Scientist: The binder covers a helical surface of a phage protein from the Bacillus cereus group. It is an antibody Fv, numbered sequentially along each chain.

The target is MTKSVLTKDLQKKQILAEFLQHCEKKQIEAVQKSDPFMLCNWIKEARLARRELAALYRAKEKHHVRNVHILKGL

The starting design is VH: QVQLQQSGPGLVKPSQTLSLTCTVAGGSISGGISYWSWIRQPAGKGLEWIGRIFLSGSTKYNPSLKSRVTISVDTSKNQFSLRLSSVTAEDTAVYYCARGEPDLPSWYLYMDVWGKGTTVTVSS VL: AIRMTQSPSSLSASVGDRVTITCQASQDIDGSLNWYQQKPGKAPKLLIYVASNLYTGVPSRFSGSGFGTDFTFTISSLQPEDIATYYCQQHDYSGGTFGQGTKLEIK

Predicted complex (target, then binder):
């Protein structure tokens, strides 16, 4: 299967995935503590991490499209 | 070994924006889990944490400075920067940049690499 | 906002003495506390991270302990080169509050 990100981005993808797991744990903790400030902060952290992960996927997709174009001589 | 090289003006007039840059040498700003931080210290006084930026683009700032602070990263130059707007004499200090490392799995932070500091004076 | 209170503000001790500095958080911070050493005119150096972990290259006479709100930093046998100001810091993803510092002098 084709990798979801560029090779140079594999470590960053792994870091973001581990951080997202931590964000989920902290959101659950915030709910259990009835702490809306903590909950909102960790939802925001997760959103930013997902946006960065999506940017890594887009960079792979752009690279693939560019390589197909080069091979076809456009 | 990672080293931090600070640059920026030492003298700034009141009401202007203080702009400092920290260049990462011996490593990549975008290649790991580090947080990139700014700290300041007025002469003869204690350390004051200003803020930090994470690889997600997430920023956190000291609440006392939050309305005036922006921390940003330029990955193409391997640099991160501090902008502090509307400065007064109270902003006169030595400014440090630092690398914040997370301890896993807690994600608590510690700052293990520090720049040498830039003395900034705010004066008419 | 978390406040960090260091004690004492200053102290004098003799070479070979056991030195203890404390840091108290205004709320439970688990183990999210670091200790730094700063010599005059120099950048701070990390000594202890996450309450009790000795940073690489730091002499073993330095140690830290604590959890929750009360933390202790110890120099088991004071050396002349340990003249410095020592700072605790609460630090996690959301903030990095420093204590006010403890100035250590040698008699």
């Amino acid at each position: 299967m084709t990798k979801s990100v560029l090779t140079k981005d594999l470590q960053k993808k792994q870091i973001l995935a581990e951080f997202l797991q931590h964000c989920e744990k902290k959101q659950i903790e915030a709910v259990q503590k009835s702490d809306p400030f903590m909950l909102c902060n960790w939802i925001k952290e997760a959103r930013l991490a997902r946006r960065e992960l999506a940017a890594l996927y887009r960079a792979k997709e752009k690279h693939h499209v560019r390589n197909v174009h080069i091979l076809k001589g456009l | 070994q990672v080293q931090l090289q600070q640059s920026g003006p030492g003298l700034v007039k009141p009401s202007q924006t203080l702009s400092l840059t920290c260049t990462v040498a011996g490593g990549s700003i975008s290649g790991g889990i580090s947080y990139w931080s700014w700290i300041r210290q007025p002469a003869g006084k204690g350390l004051e944490w200003i803020g930090r930026i994470f690889l997600s683009g997430s920023t956190k700032y000291n609440p006392s400075l939050k309305s005036r602070v922006t921390i940003s990263v330029d990955t193409s130059k391997n640099q991160f920067s501090l902008r502090l707007s509307s400065v007064t004499a109270e902003d006169t200090a030595v400014y440090y940049c630092a690398r914040g490392e997370p301890d896993l799995p807690s994600w608590y932070l510690y700052m293990d690499v520090w720049g040498k500091g830039t003395t900034v004076t705010v004066s008419s | 906002a978390i406040r960090m209170t260091q004690s004492p503000s200053s102290l004098s001790a003799s070479v070979g003495d056991r030195v203890t500095i404390t840091c108290q958080a205004s709320q439970d911070i688990d183990g999210s506390l670091n200790w730094y050493q700063q010599k005059p005119g120099k950048a701070p150096k990390l000594l202890i991270y996450v309450a009790s972990n000795l940073y690489t290259g730091v002499p073993s006479r330095f140690s830290g302990s604590g959890f929750g709100t009360d933390f202790t930093f110890t120099i088991s046998s004071l050396q002349p080169e340990d003249i410095a100001t020592y700072y605790c810091q609460q630090h996690d993803y959301s903030g990095g509050t420093f204590g006010q510092g403890t100035k250590l002098e040698i008699k």

Colleague: That surface mixes hydrophobic and charged side chains. All structures and outcomes here are computed, without experimental checks.

Scientist: The first candidate combines heavy-chain S56->Y and S106->H. S56 rests on target L48, and S106 grazes target H22. What happens?

Colleague: The modelled interaction gets much weaker. The binder shifts, Y56 meets target K12, and heavy-chain L55 loses target K12 and L16. The ring may be too bulky, though either change could be responsible.

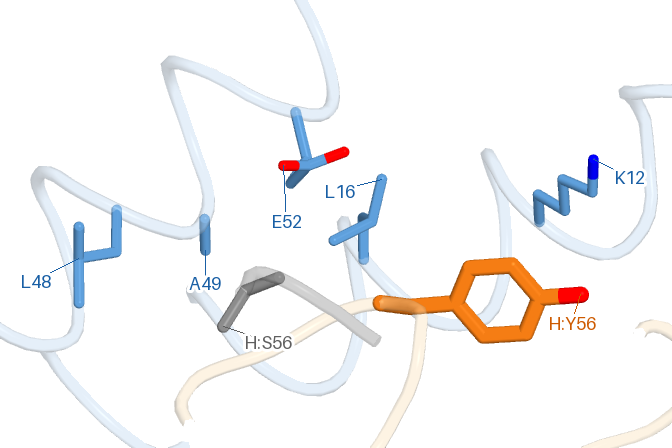
Heavy-chain S56->Y near target K12, L16 and L48, with old side chains gray, new ones orange and target residues blue. These views use one predicted model apiece and draw its polar contacts as dashes; only those that persist from model to model count as bonds in the text.

Scientist: What about heavy-chain G100->A with light-chain G96->A? Neither glycine steadily touches the target.

Colleague: Computed binding goes up, making this the baseline. The alanines make no steady contact either, but the pose shifts: heavy-chain S56 gains target A49, W107 gains target W42, and the P105 backbone hydrogen-bonds to target K26. Replacing flexible glycines may steady the loops.

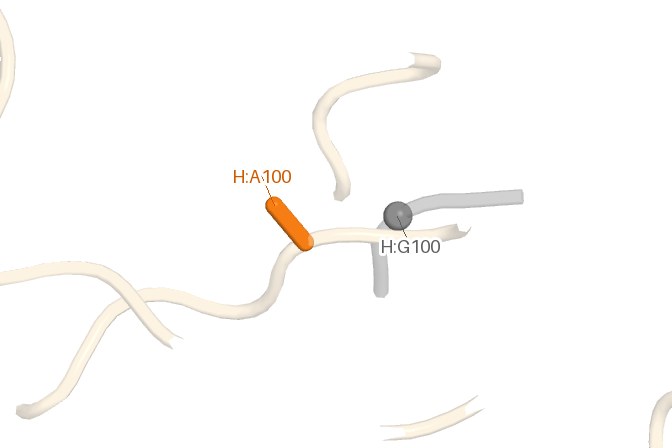
Heavy-chain G100->A, with no target residue close enough to draw.

Scientist: And heavy-chain S28->N with S30->D? S28 brushes target Q11, while S30 lies against target K12.

Colleague: The pair is expected to hurt. N28 has no steady partner, and D30 only skims K12 despite their opposite charges. The hydrogen bond to target K26 also disappears. The smaller serines may fit better.

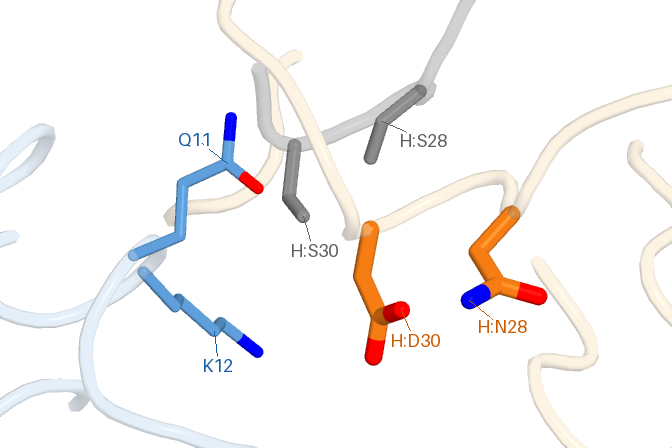
Heavy-chain S28->N and S30->D beside target Q11 and K12.

Scientist: Heavy-chain G32 just reaches target I15. How does G32->K fare?

Colleague: It is computed to be favorable and joins the baseline. The lysine hardly touches I15 either, but neighboring heavy-chain I33 now packs against target E18 and F19, suggesting a better-seated loop.

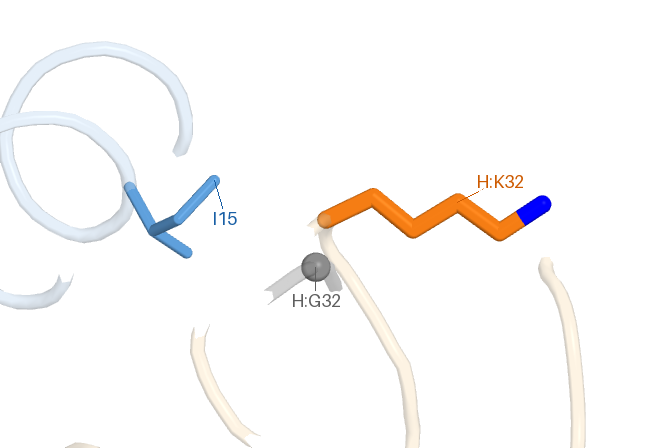
Heavy-chain G32->K near target I15.

Scientist: Suppose heavy-chain K32->G comes with K60->N? K32 grazes target I15, and K60 hydrogen-bonds to target N41.

Colleague: Computed binding goes down sharply. The binder moves, G32 brushes target K12, and the shorter N60 has no steady contact. Losing K60's reach may compound the loss of K32.

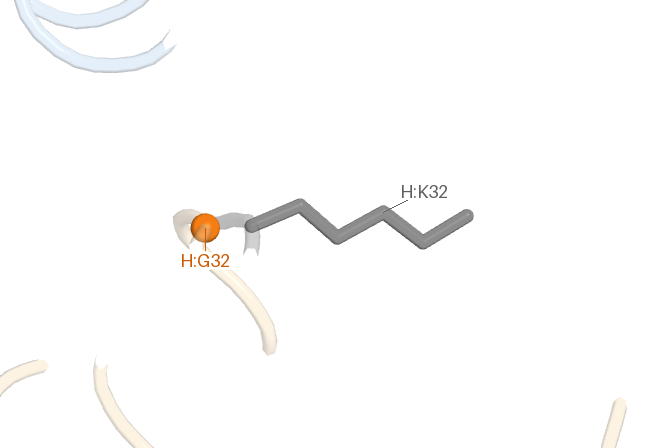
Heavy-chain K32->G, with the old binder overlaid on the new pose.

Scientist: Light-chain Y93 sits against target M38, N41 and W42. What does Y93->F do?

Colleague: It is expected to hurt badly. F93 holds no steady contact, and heavy-chain CDR3 loses its backbone hydrogen bonds to target K26. Only a hydroxyl is removed, so that group probably helps position the ring.

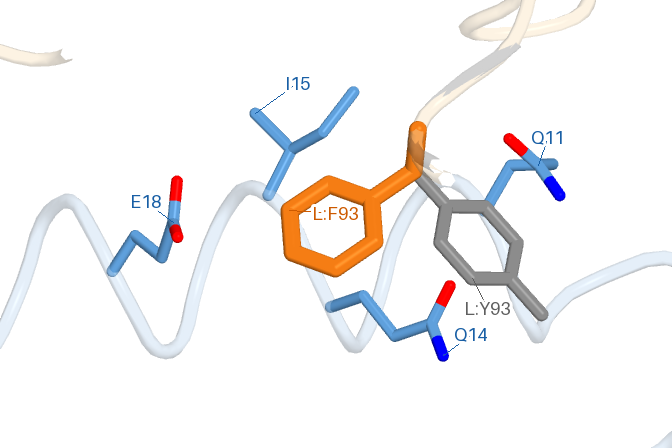
Light-chain Y93->F with target Q11, Q14, I15 and E18, the old binder overlaid on the new pose.

Scientist: Next are heavy-chain G31->D and R52->Q, whose original residues lightly touch target I15 and E45, respectively.

Colleague: Together they are computed to be strongly unfavorable. In a shifted pose, D31 skims target H22 and K26, and Q52 lacks a steady partner. Removing a positive charge near E45 is one plausible cause.

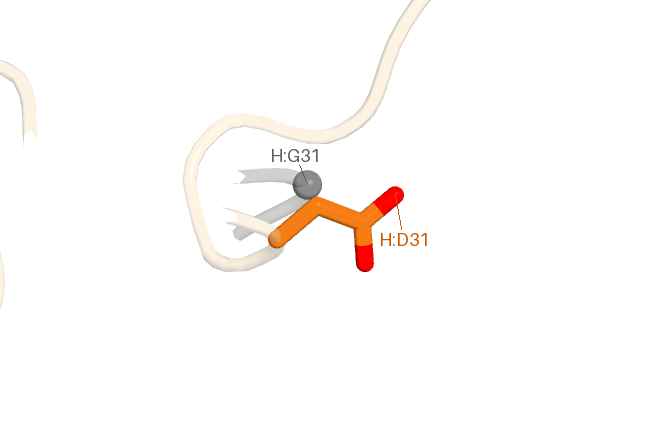
Heavy-chain G31->D, with the old binder overlaid on the new pose.

Scientist: How about heavy-chain I33->Y with W107->Q? I33 contacts target E18 and F19, and W107 spans target F19, H22, K26 and W42.

Colleague: The modelled interaction gets far weaker. Y33 lies on F19 and H22, Q107 merely brushes target N41, and the backbone bonds to K26 vanish. Either change could be unseating CDR3.

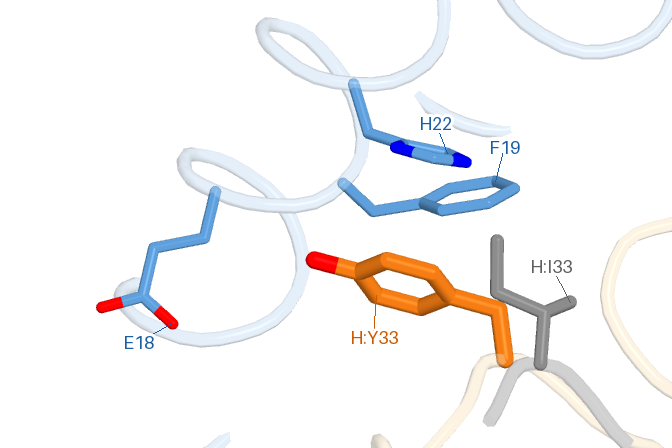
Heavy-chain I33->Y with target E18, F19 and H22, the old binder overlaid on the new pose.

Scientist: What about heavy-chain S56->E alone? The serine nestles against target L48 and A49.

Colleague: Computed binding drops steeply. The binder adopts a different pose, with E56 on target H22 and near the like charge of target E29. As with tyrosine, the original hydrophobic spot may lack room.

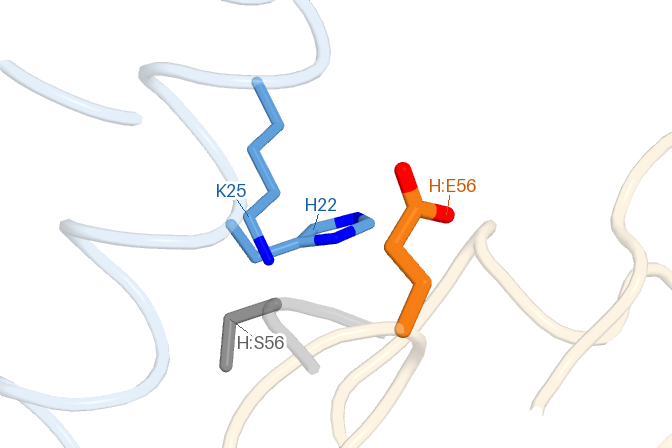
Heavy-chain S56->E with target H22 and K25, the old binder overlaid on the new pose.

Scientist: Another candidate pairs heavy-chain W107->F with light-chain Y55->H. W107 still covers target F19, H22, K26 and W42, while Y55 has no steady contact.

Colleague: This is expected to hurt greatly. No reliable pose emerges, so contacts cannot explain it. Keeping a ring at heavy-chain 107 is apparently no guarantee.

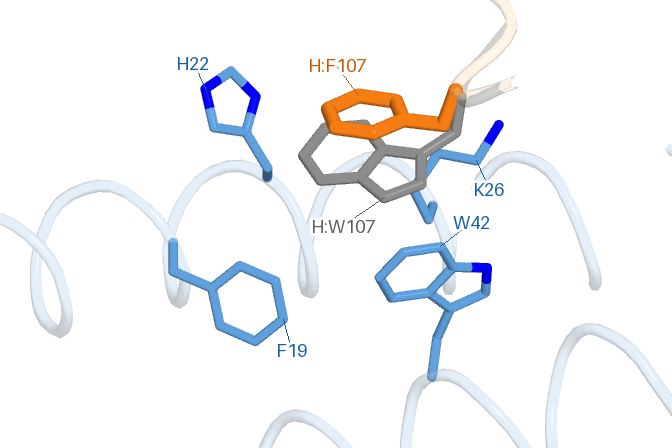
Heavy-chain W107->F, overlaid on the earlier pose beside target F19, H22, K26 and W42.

Scientist: And heavy-chain L55->M with W107->T? L55 touches target I15, and W107 has those same partners.

Colleague: The modelled interaction gets stronger, and both changes enter the baseline. M55 reaches target I15 and L16, T107 keeps K26 and W42, and heavy-chain framework T75 gains a hydrogen bond to target K12. Flexible methionine may suit that hydrophobic patch, but the credit cannot be divided.

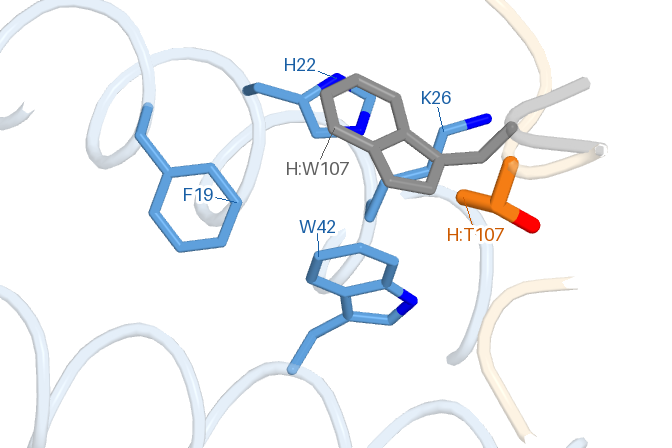
Heavy-chain W107->T beside target F19, H22, K26 and W42.

Scientist: Heavy-chain S58 hydrogen-bonds to target E45. What follows from S58->H?

Colleague: Computed binding goes down a long way. H58 keeps the bond and packs against target K44, E45 and L48, so the contacts don't explain the loss. Touching more need not mean fitting better.

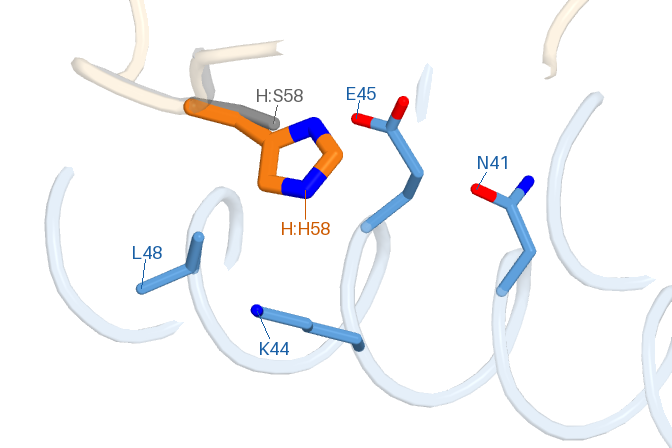
Heavy-chain S58->H among target N41, K44, E45 and L48.

Scientist: Then heavy-chain I33->V, at the residue resting on target E18 and F19?

Colleague: That is computed to be highly unfavorable, with no dependable pose. Valine is just one carbon smaller, so isoleucine's extra reach probably matters.

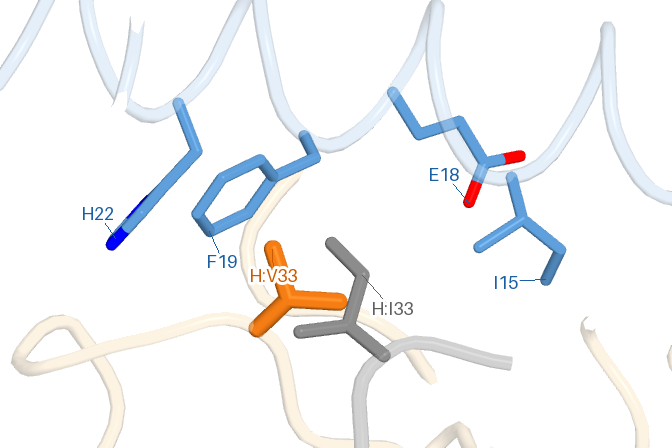
Heavy-chain I33->V near target I15, E18, F19 and H22.

Scientist: What of heavy-chain S106->P with T107->R? S106 skims target H22 and K26, and T107 lies against target K26 and W42.

Colleague: The modelled interaction gets much weaker, and the placement is uncertain. Proline could distort the loop, or arginine could repel K26.

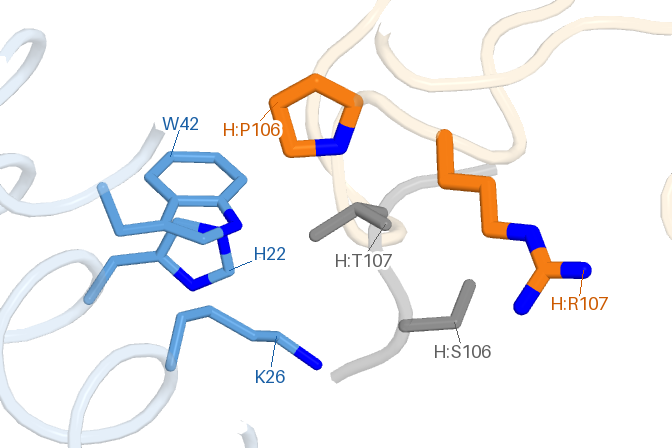
Heavy-chain S106->P and T107->R, overlaid on the earlier pose near target H22, K26 and W42.

Scientist: Consider light-chain G31->D with Y93->F. G31 has no steady partner, while Y93 meets target M38, N41 and W42.

Colleague: Computed binding falls sharply, leaving no trustworthy pose. That fits the earlier loss of the hydroxyl, while the aspartate's role remains unknown.

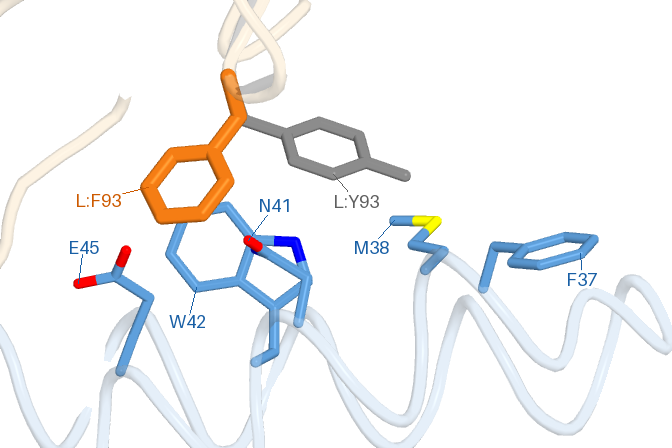
Light-chain Y93->F, overlaid on the earlier pose near target M38, N41 and W42.

Scientist: And light-chain Y93->F, from that same site, with heavy-chain Y35->F? Y35 grazes target F19 and W42.

Colleague: The combination is expected to hurt considerably. The pose shifts, F93 moves to target F19 and H22, and F35 brushes only F19. Again, phenylalanine seems unable to hold Y93's place.

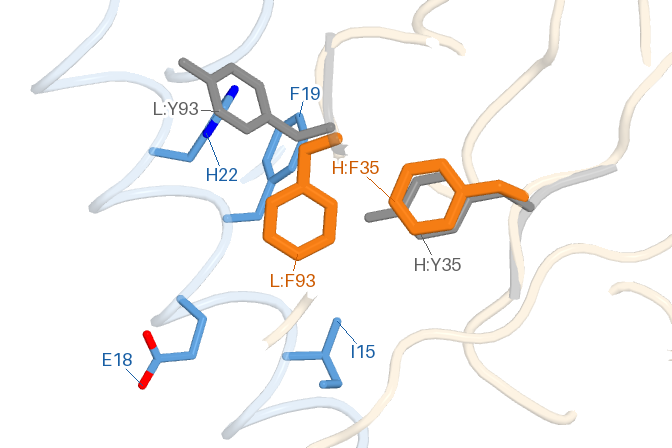
Light-chain Y93->F and heavy-chain Y35->F with target I15, E18, F19 and H22, the old binder overlaid on the new pose.

Scientist: What about heavy-chain T107->A with light-chain Y93->M? Both original residues touch target W42, with T107 also on K26 and Y93 on M38 and N41.

Colleague: They are computed to be very unfavorable, and no convincing pose appears. Both changes may remove support around W42, though their effects cannot be separated.

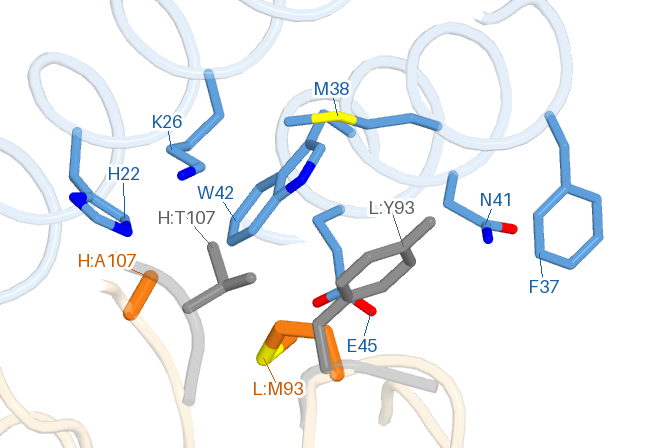
Heavy-chain T107->A and light-chain Y93->M, with target residues including K26, M38, N41 and W42.

Scientist: Which design comes out best overall?

Colleague: The one carrying heavy-chain G32->K, L55->M, G100->A and W107->T, plus light-chain G96->A. Its predicted binding is far stronger than the start's, and its modelled interface is confident.

Its sequence is VH: QVQLQQSGPGLVKPSQTLSLTCTVAGGSISGKISYWSWIRQPAGKGLEWIGRIFMSGSTKYNPSLKSRVTISVDTSKNQFSLRLSSVTAEDTAVYYCARAEPDLPSTYLYMDVWGKGTTVTVSS VL: AIRMTQSPSSLSASVGDRVTITCQASQDIDGSLNWYQQKPGKAPKLLIYVASNLYTGVPSRFSGSGFGTDFTFTISSLQPEDIATYYCQQHDYSGATFGQGTKLEIK

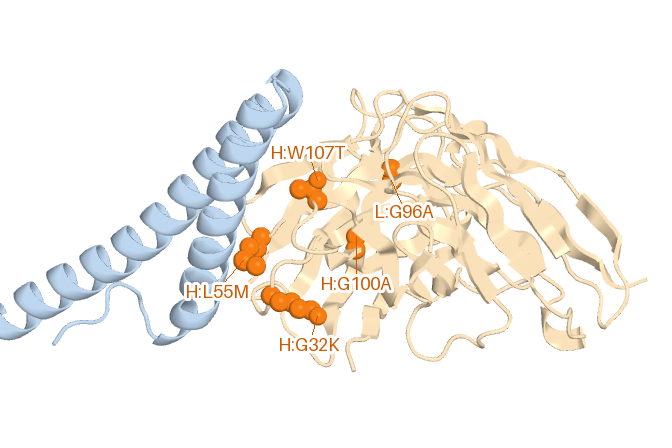
The final complex, with the target pale blue, the binder pale orange and changed side chains as orange spheres.

Scientist: So what does this target want from a binder?

Colleague: The predictions favor hydrophobic cover for target I15, L16 and F19, supplied by heavy-chain I33, F54 and M55. Around target W42, they favor tyrosine at light-chain 93, with threonine accommodated at heavy-chain 107. Small serines suit heavy-chain 56, against target L48 and A49, and 58, at target E45.

Polar contacts complete the modelled interface. Heavy-chain R52 forms a salt bridge with target E45, while heavy-chain S28, K60, T75 and the P105 backbone hydrogen-bond to target Q11, N41, K12 and K26, respectively. The predictions also favor lysine at heavy-chain 32 and the paired CDR3 alanines, probably for loop shape. They argue against enlarging heavy-chain S56 or S58, shortening heavy-chain I33, or removing the hydroxyl of light-chain Y93.